Scientist: The target is YlxM, a UPF0122 protein from Bacillus subtilis: MSLEKTTRMNYLFDFYQSLLTSKQKSYMSLYYLDDFSLGEIAEEYEVSRQAVYDNIKRTEAMLEQYEEKLLLLKKFQERKEMFNKLKELASGSKEEEEITALIEALEKLD

The starting design is a 63-residue minibinder: SSKDLSKDEIRALLREIFRVTVYDDEPGGKAGHPATPAQKEEIAELFARLEELLMKRHDRLHA

The two are predicted to dock like this:
């Protein structure tokens, strides 16, 4: 699994986890956030490695479907890119520190 | 290369960021984080200060 896919799944999970079942949340959290292997998750829940894999793959597909319809990650990335343009403009100016602090405050309200 | 933006371009960029931030054109009940009136007011105040600082910077560099 590529670093880009892992990063993307972390974002999608963060945005959409409230739409998942408790089991889906648990497996995704262990796998993507806590770096558990499929075998470690399977041992913890006393299920087969294949059952864990199938659940995770189904959950990944659901997260992508939610993103296709709702675009929360895409909008977040577009907003971050626009804020980065403003930070670049302010770089080296007397106003840089306060502009950066305002942008960071705005990014946290999301 | 990063060239400076005009005042109008800075305002347009801020307007677009504000629009995306508050989701004011999406009435369809998306799963997400609808801003409360208090959050919208706080967001608007932060954008007003941000604009003020960017215009002050622009005036200084182009005086």
């Amino acid at each position: 699994m590529s670093l880009e896919k892992t990063t993307r799944m972390n974002y999608l999970f963060d945005f959409y986890q409230s739409l998942l079942t408790s089991k889906q949340k648990s497996y995704m959290s262990l796998y993507y956030l806590d770096d558990f292997s499929l075998g470690e998750i399977a041992e913890e829940y006393e299920v087969s490695r294949q059952a864990v894999y199938d659940n995770i793959k189904r959950t990944e597909a659901m997260l992508e479907q939610y993103e296709e319809k709702l675009l929360l990650l895409k909008k977040f990335q577009e907003r971050k890119e626009m804020f980065n343009k403003l930070k670049e403009l302010a770089s080296g100016s007397k106003e840089e520190e306060e502009i950066t602090a305002l942008i960071e405050a705005l990014e946290k309200l999301d | 290369s990063s060239k400076d933006l005009s005042k109008d371009e800075i305002r347009a960029l801020l307007r677009e960021i504000f629009r995306v931030t508050v989701y004011d054109d999406e009435p369809g009940g998306k799963a997400g984080h609808p801003a409360t009136p208090a959050q919208k007011e706080e967001i608007a105040e932060l954008f007003a200060r941000l604009e003020e600082l960017l215009m002050k910077r622009h005036d200084r560099l182009h005086a």

How does it sit?

Colleague: Every structure and binding effect here comes from a prediction model, with no laboratory measurement. The binder's first helix lays L13, E16, I17 and V20 against the target stretch from R79 to L86. Its second helix sets L46, F47, L50 and L54 against a hydrophobic surface including target I99, L102 and L106.

Scientist: With that as the parent sequence, what do Y23H and R49V do?

Colleague: Predicted affinity is essentially unchanged. In the second helix, valine keeps arginine's contact with target L102. In the first, histidine gives up only a glancing touch on target K75.

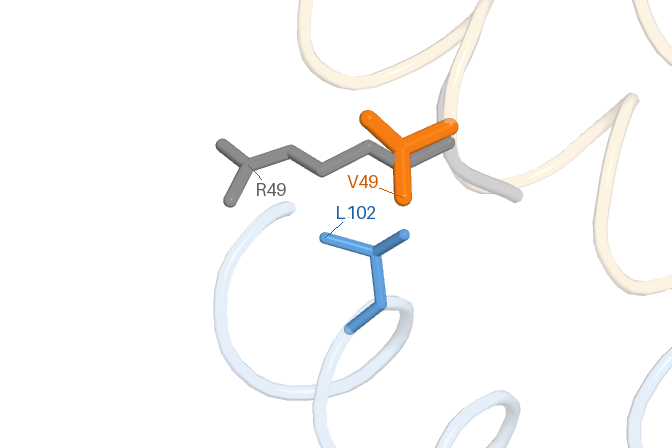
R49V beside target L102, with the old side chain gray, the new one orange and target residues blue. Here and below, any dashes link polar atoms that lie close in one sampled model; the discussion ignores those that don't recur across predictions.

Scientist: What about L46V, L54F and R57K?

Colleague: This mutant ties in silico, although its pose shifts. Along the second helix, V46 adds target L102 and the larger F54 adds target L89 and A90, while K57 loses target E95. The parent sequence stays.

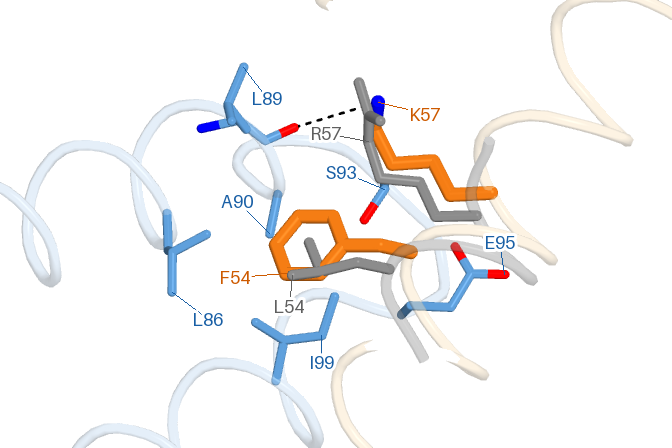
R57K and L54F with target L86, L89, A90, S93, E95 and I99.

Scientist: And G28S with R57V?

Colleague: Predicted affinity increases, and this becomes the parent sequence. V57 loses arginine's hydrogen bond to the target L89 backbone but still rests against target L89, S93 and E95, so a compact side chain may suffice. Loop residue S28 only grazes target L72, while binder S2 gains hydrogen bonds to target K85 and E88. Neither edit can be credited alone.

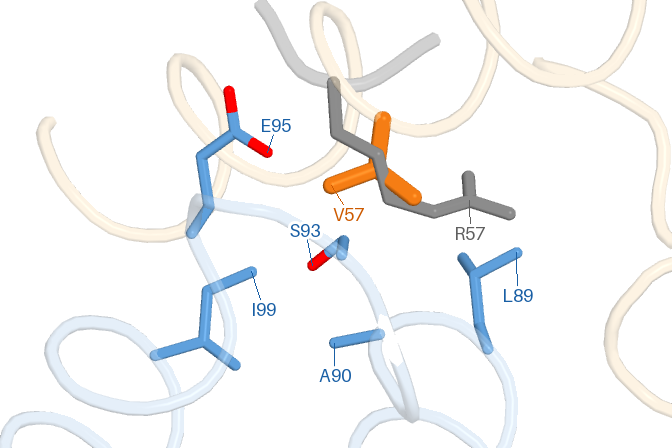
R57V among target L89, A90, S93, E95 and I99.

Scientist: How do S2A and D25N fare?

Colleague: Predicted affinity holds steady, so neither is kept. Without a hydroxyl, A2 loses those hydrogen bonds but stays against target K85, E88 and L89. In the loop, N25 just brushes target L72.

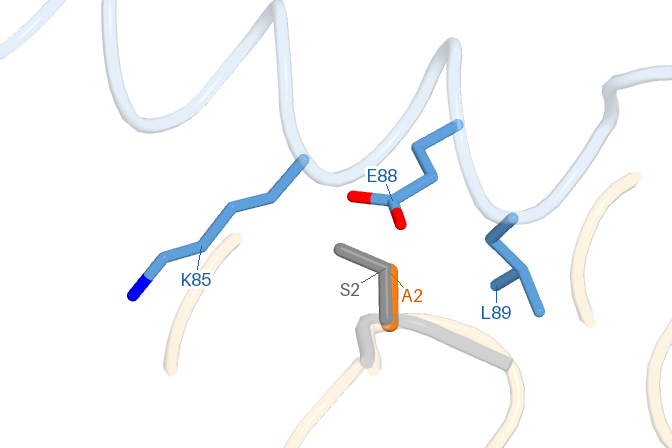
S2A beside target K85, E88 and L89.

Scientist: What happens with I17L, R49E and V57A?

Colleague: The mutant is a comparable predicted binder, and the parent sequence stands. L17 keeps isoleucine's contacts. E49 turns a salt bridge with target E98 into a like-charge pairing, and A57 retains only target E95. The contacts don't explain why those losses are tolerated.

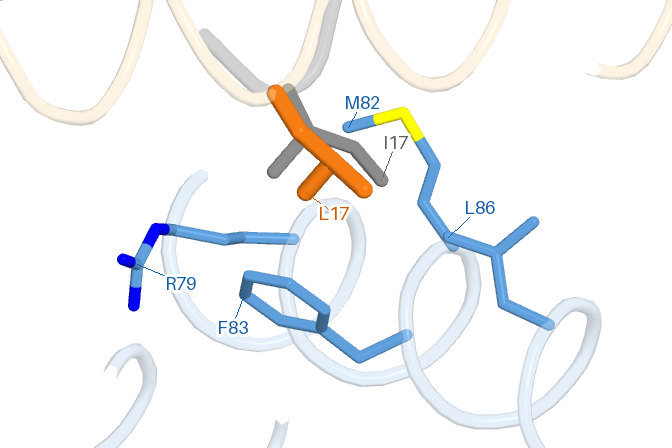
I17L with target R79, M82, F83 and L86.

Scientist: And E16Y, T21M and D24E?

Colleague: Together they outperform the parent sequence in silico and are carried forward. Threonine at 21 hardly reached the target, whereas methionine's long, nonpolar chain lies against target L106, L109 and D110. Binder Y16 still meets target M82, and E24 preserves the salt bridge to target K75. The added packing is a plausible cause, though no mutant isolates it.

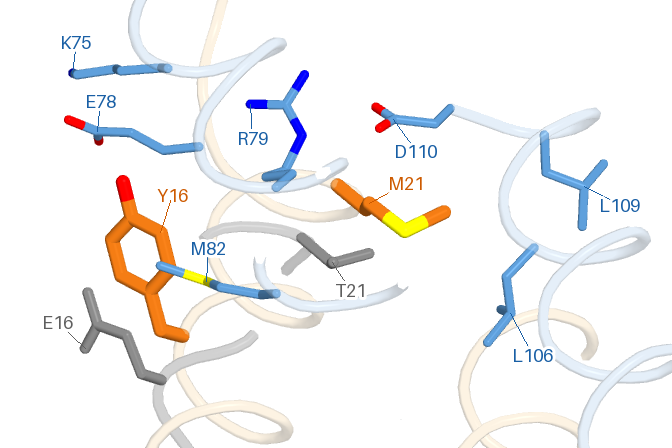
T21M and E16Y with target residues including E78, R79, M82, L106, L109 and D110.

Scientist: What comes of A31I and L46E?

Colleague: Predicted affinity stays level, and both are set aside. Loop residue I31 skims target S18. E46 still touches target L106, perhaps through the nonpolar stem of its side chain.

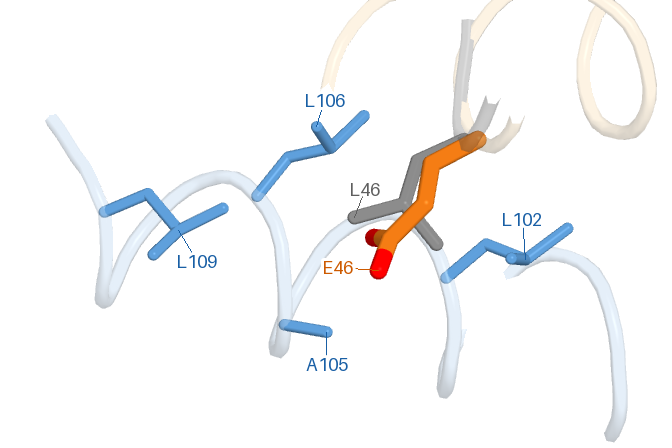
L46E near target L102, A105, L106 and L109.

Scientist: What if I17L is paired with P27F?

Colleague: That is a draw in silico, leaving the parent sequence in place. Leucine again covers target R79, M82 and F83. Loop residue P27 sat against target Y16, L19 and L72, with a backbone hydrogen bond to target S18; phenylalanine merely grazes L72. Binder K30 gains contact with target D110, which may compensate.

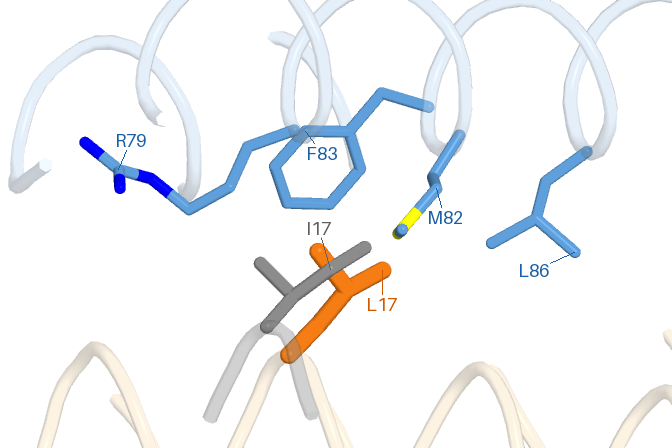
I17L beside target R79, M82, F83 and L86.

Scientist: How about S2A, I17N and R49K?

Colleague: Predicted affinity falls, so they are dropped. N17 loses target F83, A2 loses its hydrogen bonds, and K49 loses the salt bridge to target E98. Similar losses at 2 and 49 were tolerated earlier, which points to the polar asparagine as a poor match for a hydrophobic site.

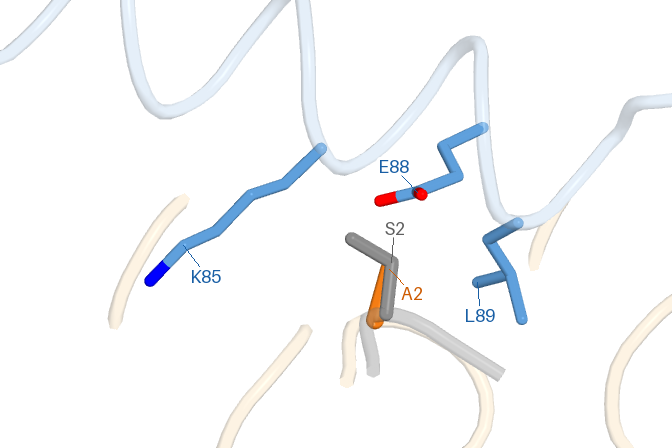
S2A with target K85, E88 and L89.

Scientist: And S28F with V57R?

Colleague: This mutant is a poorer predicted binder and isn't kept. S28 hydrogen-bonded to the target F15 backbone, whereas F28 meets target S18 and L19. R57 regains its bond to the target L89 backbone but leaves E95, and binder S2 loses its hydrogen bonds. That fits a preference for a small residue at 57, though both comparisons with arginine also change position 28.

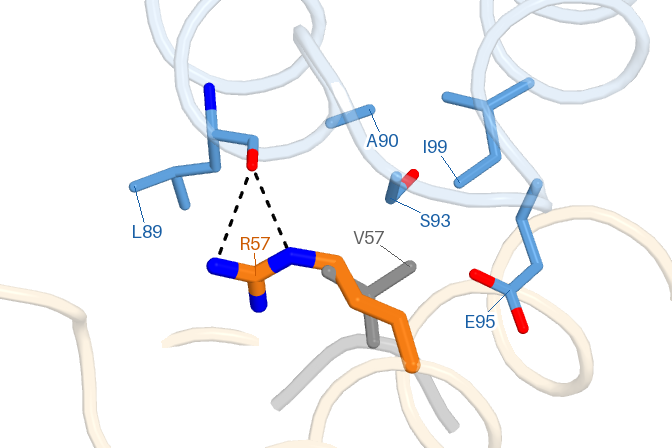
V57R among target L89, A90, S93, E95 and I99.

Scientist: What do S2A, L13I and E42R give?

Colleague: There is no appreciable change in predicted affinity, and none is adopted. A2 again sheds its hydrogen bonds. In the first helix, I13 stays hydrophobic and adds target L86 to M82; in the second, R42 nearly lets go of target L109.

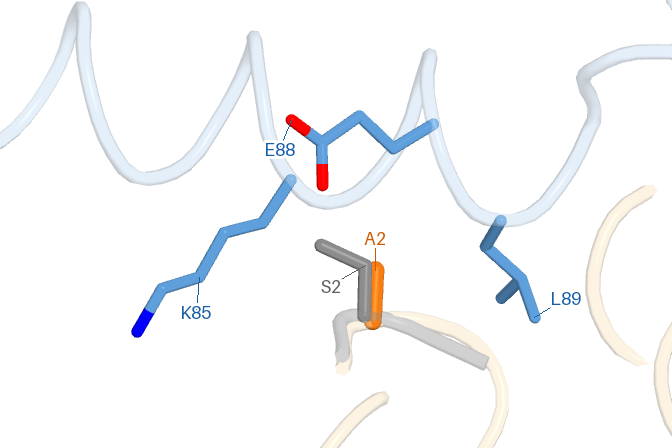
S2A against target K85, E88 and L89.

Scientist: And L5Y with R49H?

Colleague: They match the parent sequence in silico without replacing it. Near the binder's N-terminus, Y5 scarcely reaches target K85. H49 trades the salt bridge with target E98 for a hydrogen bond and still leans on target L102.

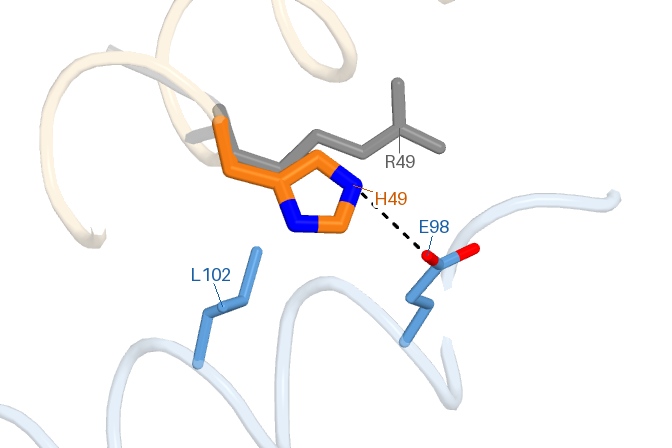
R49H with target E98 and L102.

Scientist: What about A31V and L61M?

Colleague: Predicted affinity is much the same, so the parent sequence remains. Unlike alanine, V31 nestles among target F15, Y16, L19 and L72, while M61 keeps leucine's contact with target L89. Binder E26 and S28 lose contacts, so the loop may simply exchange one grip for another.

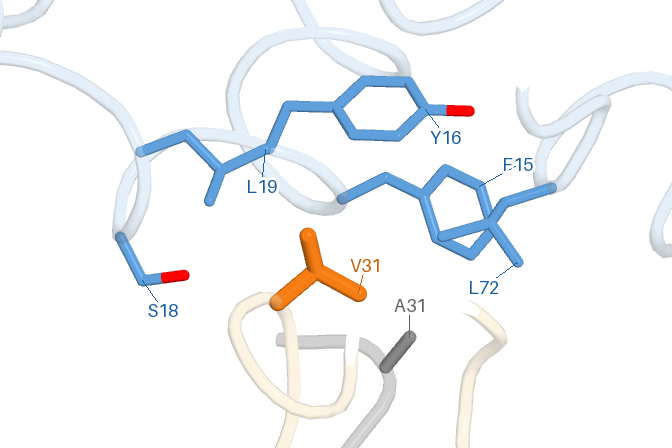
A31V, with the old binder laid onto the new pose, beside target F15, Y16, S18, L19 and L72.

Scientist: How do I10F, E24Y and A31Y compare?

Colleague: Predicted affinity decreases, and all are discarded. F10 adds target L86 to L89, and Y31 reaches target L19. However, Y24 swaps the salt bridge with target K75 for a hydrogen bond to target R79, and binder S2 loses its hydrogen bonds. Either the lost charge or the aromatic bulk could be responsible.

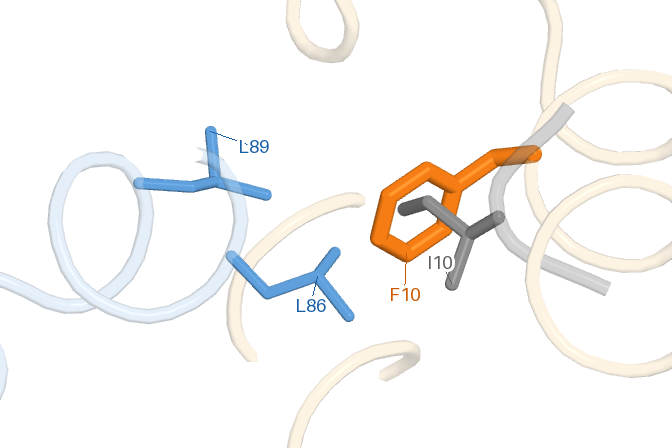
I10F beside target L86 and L89.

Scientist: And L13M with F47M?

Colleague: Predicted affinity rises slightly, making this the parent sequence. M13 keeps target M82 and extends to K85. M47 holds target L106 as phenylalanine did, and neighbouring binder L46 picks up target A105. Flexible methionines may settle more easily between the helices, but their contributions can't be separated.

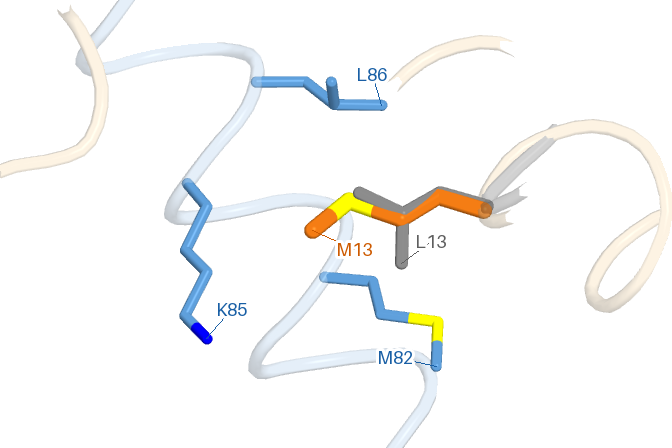
L13M with target M82, K85 and L86.

Scientist: What happens with I17N and A31V?

Colleague: The mutant underperforms in silico and is left behind. N17 still touches target R79, M82 and F83, but binder Y16 loses target M82, and V31 makes no lasting contact. Since A31V was tolerated before and both I17N mutants decline, a polar amide against nonpolar side chains is the likelier cause.

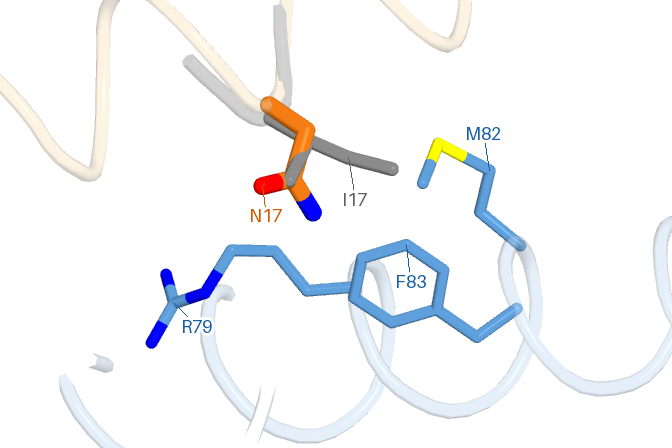
I17N beside target R79, M82 and F83.

Scientist: And A31W with L46I?

Colleague: Predicted affinity hardly moves, so neither is retained. W31 reaches target L19 and L72, and I46 exchanges target A105 for L102 while keeping L106. The salt bridge to target K75 passes from binder E24 to D25, suggesting that neighbouring loop acids can substitute for each other.

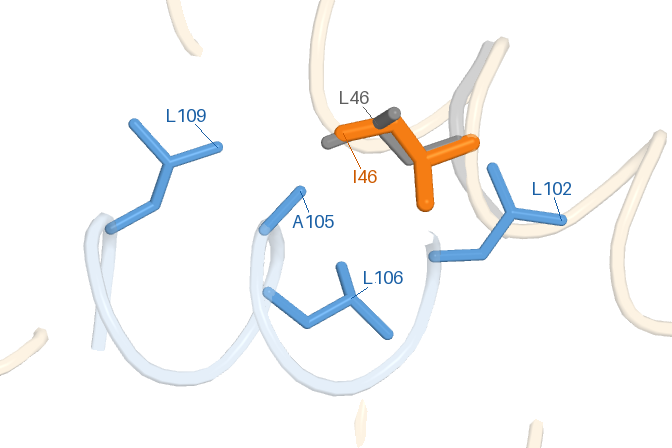
L46I near target L102, A105, L106 and L109.

Scientist: Which design ranks highest overall?

Colleague: The one carrying L13M, E16Y, T21M, D24E, G28S, F47M and R57V, a far better predicted binder than the start: SSKDLSKDEIRAMLRYIFRVMVYEDEPSGKAGHPATPAQKEEIAELMARLEELLMKVHDRLHA

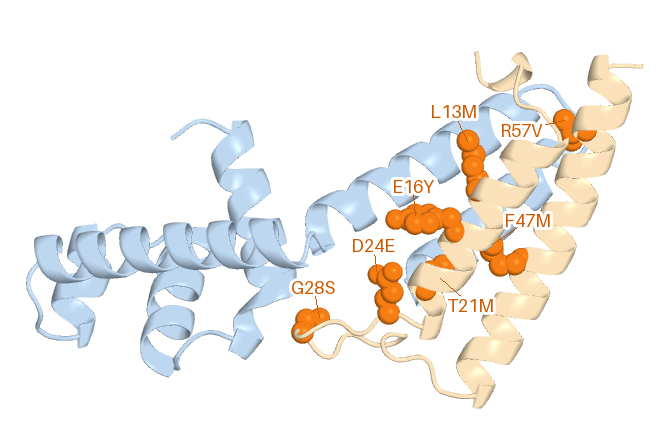
The whole final complex, with the target pale blue, the binder pale orange and side chains that differ from the start as orange spheres.

Scientist: So what does this target want from a binder?

Colleague: The predictions favor a hydrophobic face across both binder helices. On the first, that means isoleucine or leucine at 17 against target M82 and F83, methionine at 13, and a long nonpolar side chain at 21 reaching target L106 and L109. On the second, M47, L50, L53 and L54 cover target L86, I99, L102, I103 and L106, with a small residue at 57.

Around that core, they favor a loop acid near target K75 and serine at 28 beside target F15. Binder positions 31, 46 and 49 accept varied side chains, and extra contacts there bring no clear gain. The predictions argue most consistently against asparagine at 17, and more tentatively against arginine at 57 with phenylalanine at 28, or aromatics at 10, 24 and 31 together. Because the edits come in groups, each single-position preference remains an inference.